A binder for this site on a bacterial IS200/IS605 family transposase faces a problem of mixed chemistry. Two helices and their neighbouring loops present greasy side chains right beside charged and polar ones. Covering the greasy parts can pay, but burying a charge without a partner costs energy.

The target sequence: MAGHVYHELFVHLVWHTKQSEPMLAGELEPQVHDYLRRRCQMAKGLYIHAIDGTPTHVHLALNYEPWWAVSEIVKDLKGACSHDINAIAGQKVLEWQRGFGAVSFGKGNLGVVRKYIVSQKQHHAKGMLHERLERIAFDEENDGKELGQRTADTDAAGDSV

The starting binder, a nanobody: QVQLQESGGGLVQPGGSLRLSCTASESLASIIVMGWYRQISGKERELVARIFLFNGKTDYSDSVKGRFTITRDNTKNTVYLQMNSLKRGDTAVYYCNARLLDGVSPYEIWGQGTQVTVSS

A model of the two together, with the target as the first chain:
């Protein structure tokens, strides 16, 4: 059976608004969640299982085909979302902090991860946080120190941002 | 599909007041920004006032600032434009506008327009 690959690639993703400002205010939060869910549903090889969060960040559980790089999934989702929301609003109302958290998990843990995600506001209000799923490595902007072009910057004119 | 129904236009004397209403066929929760544009005869539509429904922030053109007020009533799926101290230069067709996402697809929806005439 050449060309067919068995895979169980499940990942929990988390990322924040710029400086963790509560930009996902009111009804914008569920609209952003719906946007991200629909983007995953339309994307070939992404399978979303849960999305929720707070006004300052989002959590996703998804599985994906082996030809995706996790960083490309995140950049596609964050970039398209902020671009389209801001275009419709006619001004900048949403900006993401650079960086994200990604933690793989086994398919047997999907139920636990989904439950954690859909109860996000309750968990943060009660201080019942899962350390590993809340962990984020923020990418710092190195506008003048980039040794080579970042992957996201290779489509630009090649100057540092 | 969200549809917009406008009402409240008419004839008014200078210095008078009108209140325009725009009712959405669905909950305002799906709408990111809603507002009023006007088309003065022979000109392009121009923004009059808008409200960002997720946080309630408002934005006004300079020509109406201090005279017009945009508000919302989520229980009636309605946005209002209270127009005070009307001037002859406010004579135009006023259009309600909504911008929203259906999933990832952006939509811009216009009402049919309502005539406001400021004349003695």
């Amino acid at each position: 059976m050449a060309g067919h690959v068995y895979h169980e690639l499940f990942v929990h993703l988390v990322w924040h608004t710029k400086q963790s400002e509560p930009m996902l205010a009111g009804e914008l939060e569920p609209q952003v969640h719906d946007y991200l869910r629909r983007r995953c549903q339309m994307a070939k090889g992404l399978y979303i299982h849960a999305i929720d969060g707070t006004p300052t960040h989002v959590h996703l559980a998804l599985n994906y085909e082996p030809w995706w790089a996790v960083s490309e999934i995140v950049k596609d989702l964050k970039g398209a979302c902020s671009h389209d929301i801001n275009a419709i609003a006619g001004q900048k109302v949403l900006e993401w902090q650079r960086g994200f958290g990604a933690v793989s998990f086994g398919k047997g843990n999907l139920g636990v991860v989904r439950k954690y995600i859909v109860s996000q506001k309750q968990h943060h209000a009660k201080g019942m946080l899962h350390e590993r799923l809340e962990r984020i490595a923020f990418d710092e902007e190195n506008d003048g120190k980039e040794l080579g072009q970042r992957t996201a910057d290779t489509d630009a004119a090649g100057d540092s941002v | 599909q969200v549809q917009l129904q406008e009402s409240g236009g008419g004839l008014v004397q200078p210095g008078g007041s009108l209140r325009l209403s725009c009712t959405a066929s669905e909950s305002l929760a799906s709408i990111i920004v809603m507002g009023w544009y006007r088309q003065i005869s022979g000109k392009e539509r121009e923004l009059v006032a808008r409200i960002f429904l997720f946080n309630g922030k408002t934005d006004y053109s300079d020509s109406v600032k201090g005279r017009f007020t945009i508000t919302r009533d989520n229980t009636k799926n309605t946005v209002y434009l209270q127009m005070n101290s009307l001037k002859r230069g406010d004579t135009a067709v006023y259009y309600c506008n909504a911008r929203l996402l259906d999933g990832v697809s952006p939509y811009e929806i216009w009402g049919q327009g309502t005539q406001v005439t400021v004349s003695s």

All structures and changes in binding here come from computation, not experiment. Residues are numbered sequentially along each chain, with no antibody numbering scheme.

Each of the binder's three CDR loops reaches the target. In CDR1, Ala29 lies against target Glu27 and hydrogen-bonds to Gln31 through its backbone, while Ile32 meets Ile88 and Ala89. In CDR2, Phe52 rests on target Ala89 and Gln91, and Phe54 on Ala25, Leu28 and Val93. In CDR3, Arg99, Leu101 and Pro106 surround target Ile88, Leu101 also reaches Ile85, and Val104 sits against Tyr35, Arg38, Arg39 and Met42.

Every step mutates the baseline, the best binder so far, and is compared with it.

## Step 1: All three loops

Is the A29Y, F52A, L101I variant worse at binding than the baseline? Yes, it is predicted to be far worse. Tyr29 keeps the backbone hydrogen bond but leaves target Glu27, and little Ala52 no longer reaches Ala89 or Gln91. Ile101 adds target Tyr35 and Asp84, and binder Arg72 gains a salt bridge to Glu27, yet these apparently cannot compensate.

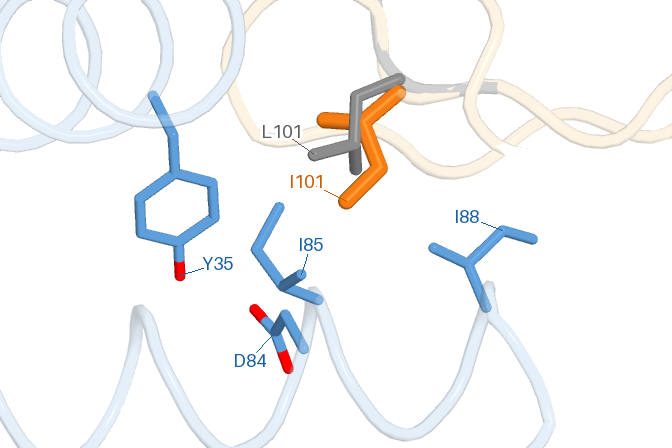
L101I beside target Tyr35, Asp84, Ile85 and Ile88, with the old side chain gray, the new one orange and target residues blue. Dashes in these pictures mark polar contacts in a single prediction; the text follows the consensus of the predictions, so the two can differ.

## Step 2: Tyrosine and proline

How do A29Y and K57P change affinity? They are predicted to lower it sharply. Tyr29 again gives up target Glu27, which again pairs with binder Arg72. Position 57 has no steady contact either way, though proline could strain the CDR2 backbone. Either mutation may be responsible.

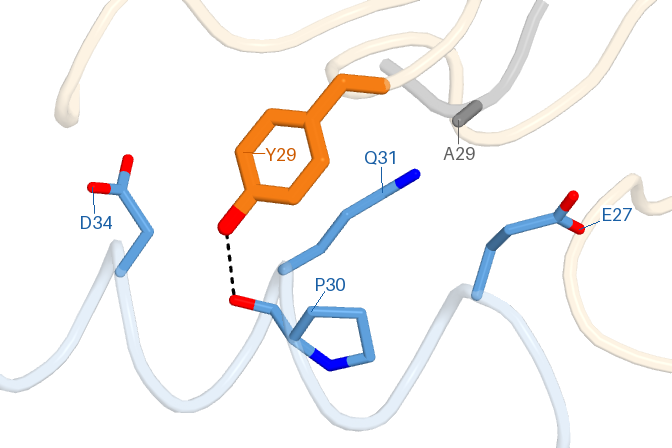
A29Y near target Glu27, Pro30, Gln31 and Asp34.

## Step 3: Basic residues in CDR3

Would the R99K, S105R variant bind more weakly or more strongly? More strongly, the prediction says. Lys99 only grazes target Ile88, where arginine packed against it, and position 105 makes no steady contact before or after. The contacts do not explain the gain. Both mutations enter the baseline.

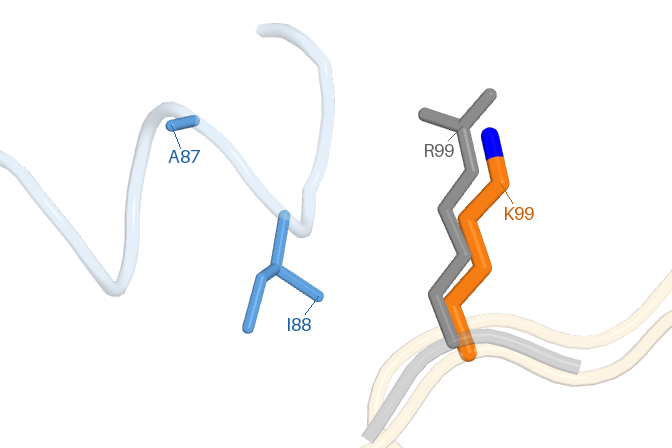
R99K beside target Ala87 and Ile88.

## Step 4: Two leucines

Is binding impaired by I32L and G103L? Yes, in the model it is. Leu32 keeps target Ile88 but loses Ala89. Leu103 reaches Tyr35, Arg38, Arg39 and Met42, the target patch already served by binder Val104. Val104 then loses Tyr35 and Leu101 slips off Ile88, suggesting that the added bulk displaces its neighbours.

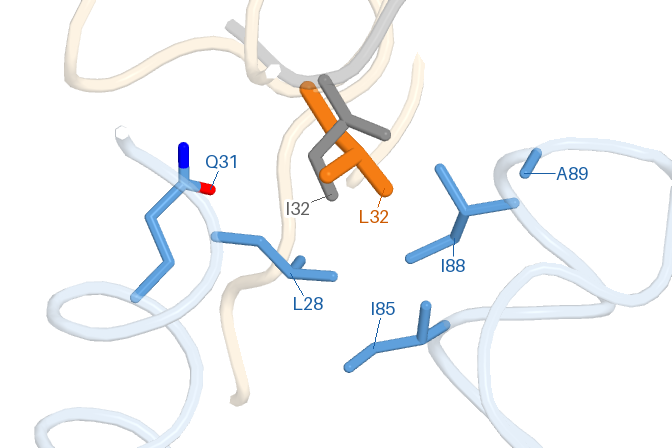
I32L among target Leu28, Gln31, Ile85, Ile88 and Ala89.

## Step 5: The CDR2 phenylalanines

With F52I and F54W, is binding tightened or loosened? Loosened, by the look of the prediction. Ile52 holds target Gln91 but not Ala89, while the larger Trp54 keeps Leu28 and Val93 and trades Ala25 for Glu27. Both remain hydrophobic, so shape may be the issue.

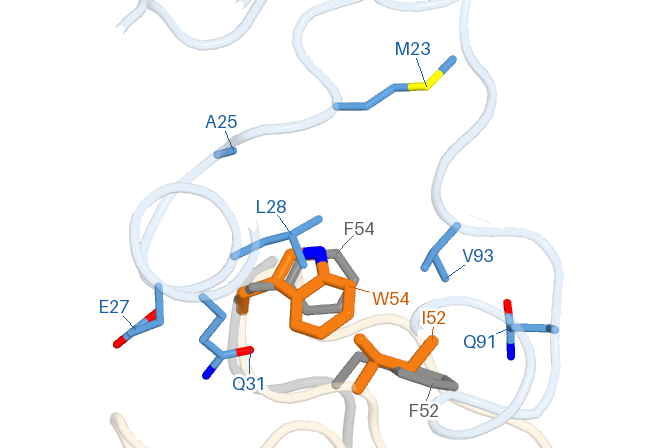
F54W and F52I with target Ala25, Glu27, Leu28, Gln91 and Val93.

## Step 6: Methionine and two serines

Does the F52M, K99S, G103S variant bind worse than the baseline? Yes, far worse, as computed. Flexible Met52 retains target Ala89 but swaps Gln91 for Val93. Both serines merely brush the target, as their predecessors did. CDR1 contacts also shift, with Ala29 leaving target Glu27 and Ile32 leaving Ala89, so no single cause stands out.

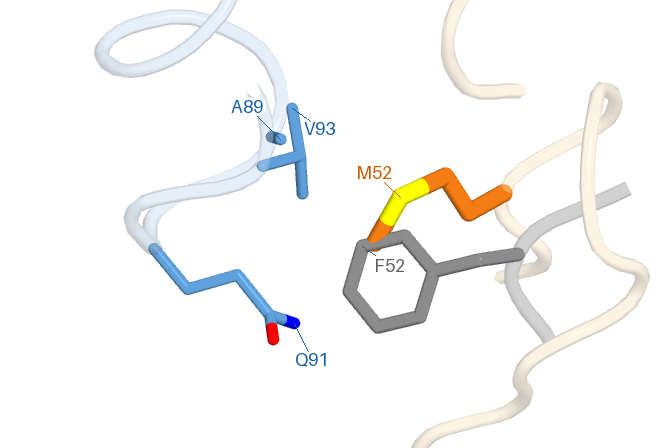
F52M beside target Ala89, Gln91 and Val93.

## Step 7: Two alanines

What do V104A and P106A do to affinity? They are expected to cut it severely. The model finds no reliable placement for the binder, so there are no new contacts to read. Plausibly, trimming both side chains removes too much hydrophobic cover from the target's Tyr35 patch and Ile88.

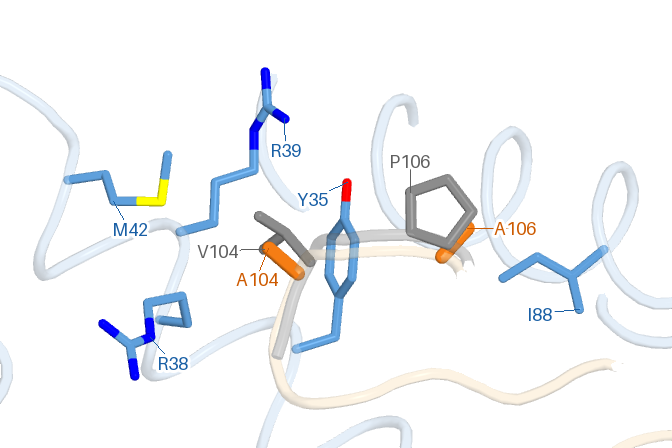
V104A and P106A with target Tyr35, Arg38, Arg39, Met42 and Ile88.

## Step 8: Valine and two rings

Would I32V, R50Y and P106F make binding weaker or stronger? Much weaker, the model suggests, and the binding pose becomes uncertain. Ile32 and Pro106 both rested on target Ile88, while Arg50 skimmed Ala89, Gly90 and Gln91. Shrinking one side chain and adding two aromatic rings may spoil that fit.

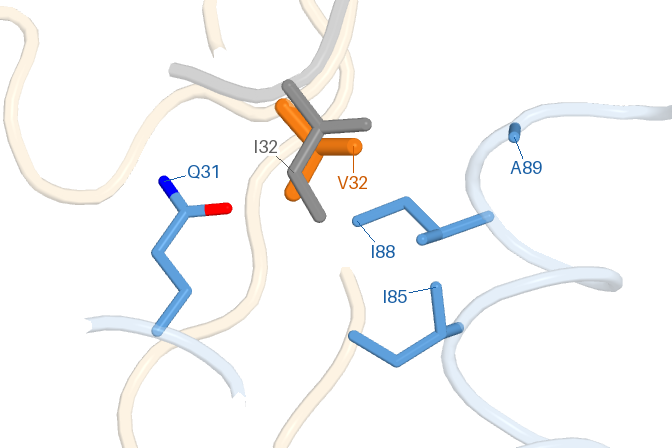
I32V near target Gln31, Ile85, Ile88 and Ala89.

## Step 9: Histidine and serine

Do F54H and G103S impair binding? Yes, heavily in the prediction, which yields no trustworthy pose. Histidine is smaller and more polar than phenylalanine, probably a poor partner for target Leu28 and Val93. Gly103 had little contact, but serine could restrict the CDR3 backbone there.

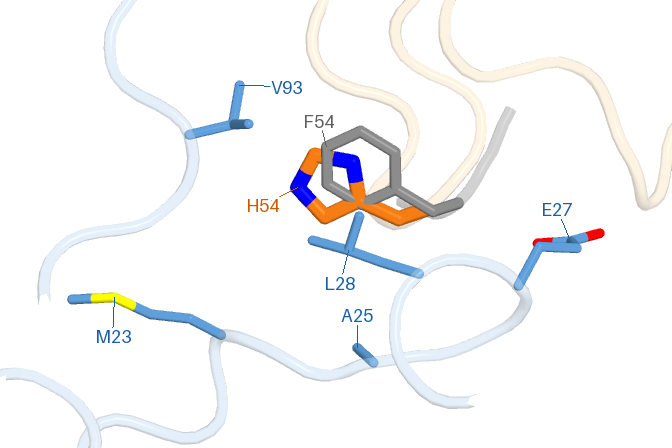
F54H near target Met23, Ala25, Glu27, Leu28 and Val93.

## Step 10: Reshaping CDR3

Do L101M and V104F tighten or loosen binding? They loosen predicted binding greatly. Met101 meets target Tyr35 and Ile88, just as leucine does in this baseline, and Phe104 keeps all of valine's partners. Binder Phe54 loses target Ala25, but the contacts say little about so large a drop.

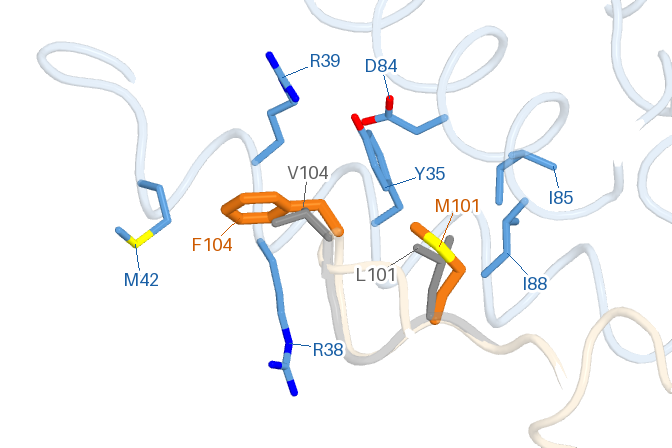
V104F and L101M with target Tyr35, Arg38, Arg39, Met42 and Ile88.

## Step 11: Threonine and methionine

Is the R50T, V104M variant a poorer binder than the baseline? Yes, it is modelled as far poorer. Thr50 loses arginine's light touch on the target. Met104 keeps valine's partners, but binder Pro106 comes off target Ile88 and Phe54 off Ala25. Together with the alanine and phenylalanine variants, this hints that compact, branched valine fits position 104 particularly well.

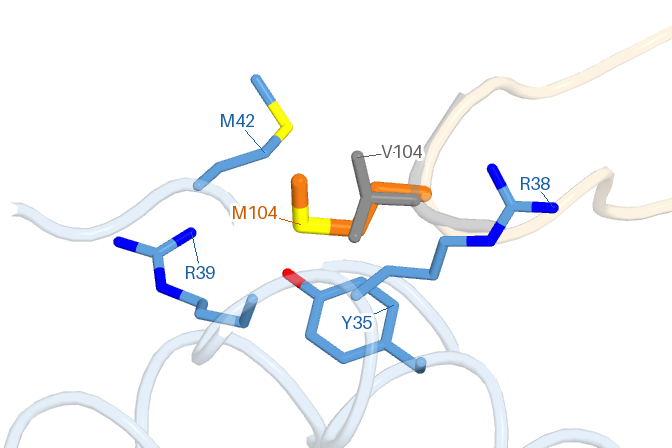
V104M against target Tyr35, Arg38, Arg39 and Met42.

## Step 12: Polar side chains

How does affinity respond to A29H and F52T? It is predicted to fall. His29 keeps the backbone bond but loses target Glu27. Thr52 trades packing on Ala89 and Gln91 for a hydrogen bond to Gln91, and binder Arg50 and Lys57 add bonds to target Gly90 and Gln91. Such bonds compete with water, so they may not repay the lost packing.

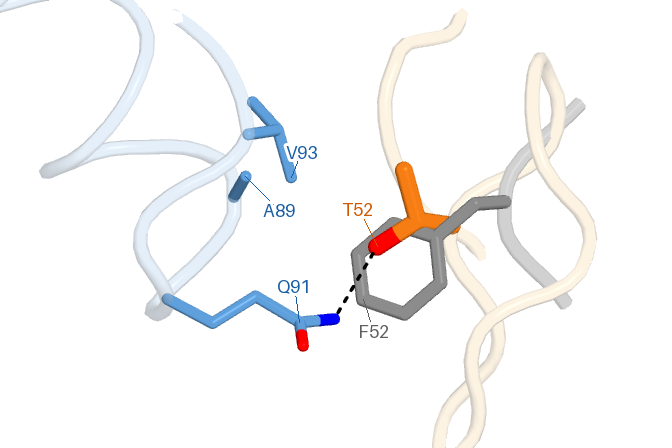
F52T beside target Ala89, Gln91 and Val93.

## Step 13: Moving a ring

Would the F54L, L101Y variant bind more weakly or more strongly? Far more weakly, in the model, with no dependable pose. Leu54 lacks the flat ring that covered target Leu28 and Val93, and tyrosine may be too bulky for Leu101's place by Tyr35 and Ile88.

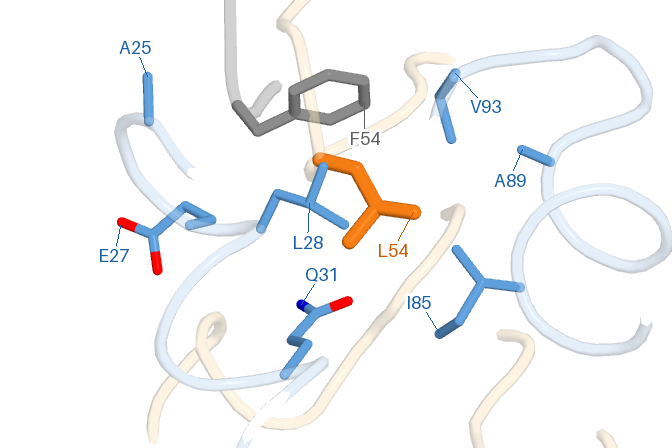
F54L near target Ala25, Glu27, Leu28 and Val93.

## Step 14: Tyrosine, leucine and valine

Is binding impaired by A29Y, F54L and L101V? Yes, the computed loss is large, and the pose is again unresolved. Tyr29 and Leu54 have each appeared in poor variants already, and valine shortens the side chain that reached target Tyr35 and Ile88. Their effects cannot be separated.

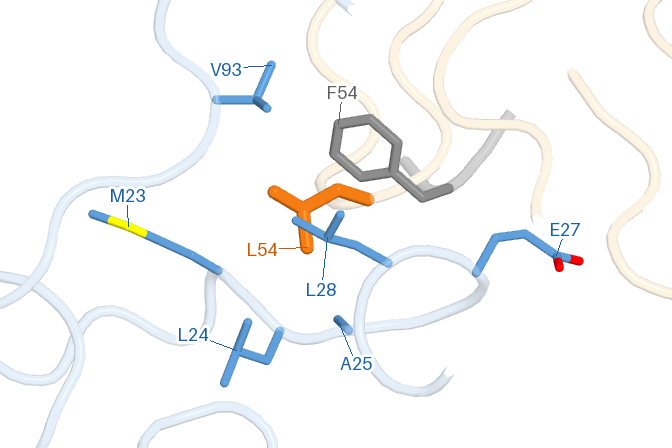
F54L with target Met23, Leu24, Ala25, Glu27, Leu28 and Val93.

## Step 15: Isoleucine and serine

With F54I and K99S, is binding tighter or looser? Much looser, the prediction indicates, and the binder has no settled placement. Lys99 hardly touched the target, so suspicion falls more on position 54. Histidine, leucine and isoleucine there all accompany an uncertain pose, while tryptophan preserves one, suggesting that the target's Leu28 patch favors a broad hydrophobic ring.

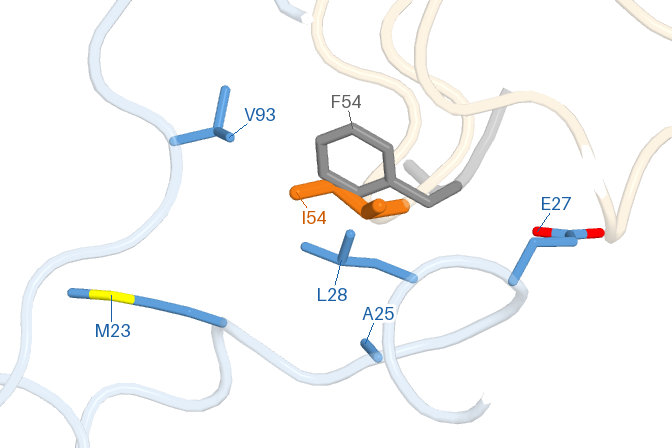
F54I near target Met23, Ala25, Glu27, Leu28 and Val93.

## Step 16: Leucine and two charges

Is the F52L, N55K, P106R variant worse at binding than the baseline? No, it is predicted to be better. Leu52 keeps both target Ala89 and Gln91, unlike the earlier replacements there. Position 55 still makes no steady contact. Arg106 packs on target Ile88, as proline did, and adds a salt bridge to Asp84, while binder Lys57 gains a hydrogen bond to Gln91.

Arginine's hydrocarbon stem and charged tip suit a greasy residue beside an acid, making it a plausible, though unproven, source of the gain. Ala29 leaves target Glu27 here too, so that contact looks dispensable. All three mutations join the baseline.

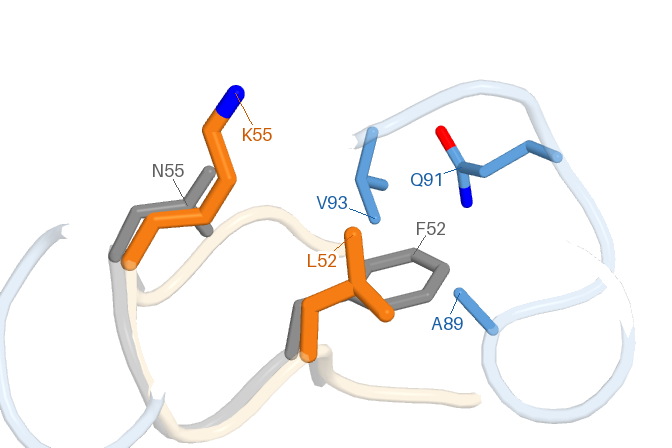
F52L and N55K with target Ala89, Gln91 and Val93.

## Step 17: Three aliphatic swaps

How do I32L, L101V and R106V change affinity? They lower it, according to the model. Leu32 adds target Ala89, and Val101 trades Tyr35 for Ile85. Val106 still covers Ile88 but cannot form the salt bridge to Asp84. That fits a useful role for the charge pair, without isolating it.

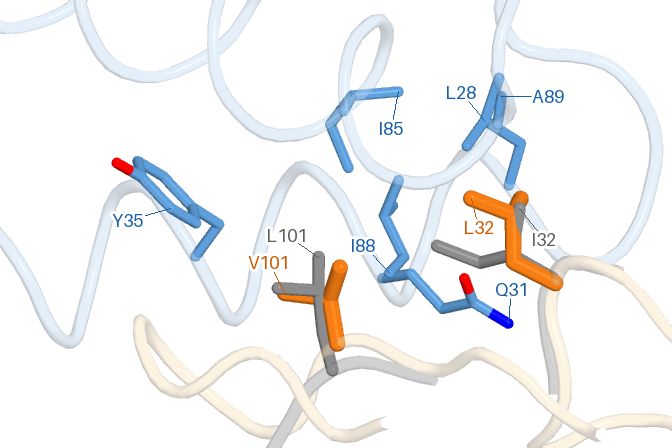
I32L and L101V among target Leu28, Gln31, Tyr35, Ile85, Ile88 and Ala89.

## Step 18: The flanks of CDR3

Would L100Y and Y107V weaken binding or strengthen it? Strengthen it, as predicted. Position 100 only brushes target Ile88 before and after, and 107 has no steady contact. Elsewhere, binder Arg106 gains target Ala87, Ala29 regains Glu27 and Phe54 loses Ala25. The benefit may be indirect, through loop shape. Both mutations are kept.

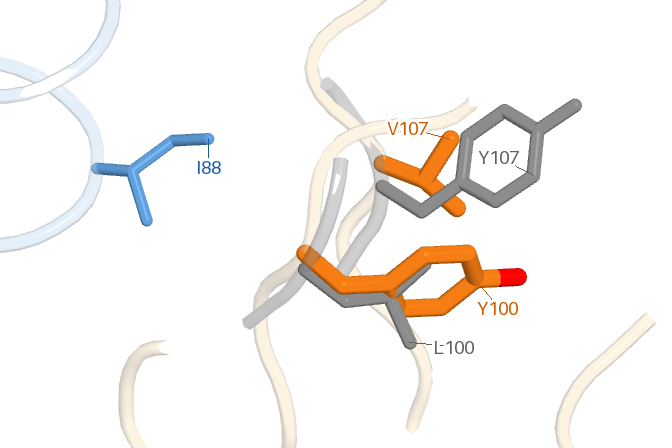
L100Y and Y107V near target Ile88.

## The resulting design

The best design overall carries F52L, N55K, R99K, L100Y, S105R, P106R and Y107V. It is predicted to bind far better than the start, with a confidently modelled interface.

Its sequence: QVQLQESGGGLVQPGGSLRLSCTASESLASIIVMGWYRQISGKERELVARILLFKGKTDYSDSVKGRFTITRDNTKNTVYLQMNSLKRGDTAVYYCNAKYLDGVRRVEIWGQGTQVTVSS

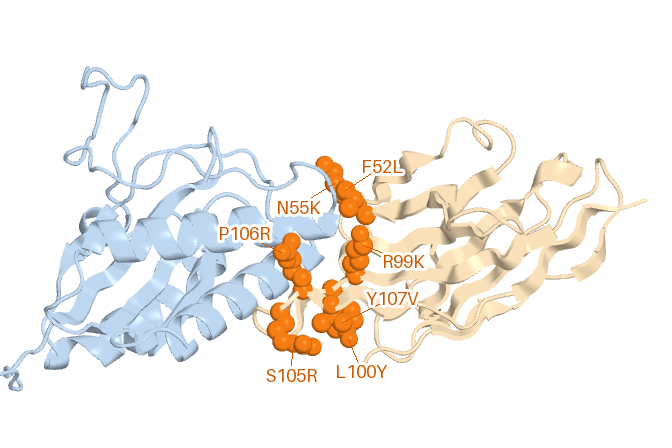
The final complex, with the target pale blue, the binder pale orange and side chains that differ from the start as orange spheres.

## What this target wants

The predictions favor hydrophobic cover of a well-matched size. Target Ile88 is the hub, surrounded by binder Ile32, Val33, Leu101 and Arg106. Phenylalanine at binder position 54 covers target Leu28 and Val93, leucine at 52 spans Ala89 and Gln91, and valine at 104 fits against Tyr35, Arg38, Arg39 and Met42.

Polar contacts complete the modelled interface. Binder Arg106 pairs with target Asp84, Lys57 and Asp59 hydrogen-bond to Gln91, and the backbone of Ala29 bonds to Gln31.

Because the mutations come in groups, the warnings are inferences. The predictions disfavor rings at binder position 29, small or polar residues at 52, and replacing Phe54, Leu101, Gly103 or Val104. They favor keeping those pieces, offering target Asp84 a positive partner, and exploring the CDR3 positions that make little direct contact.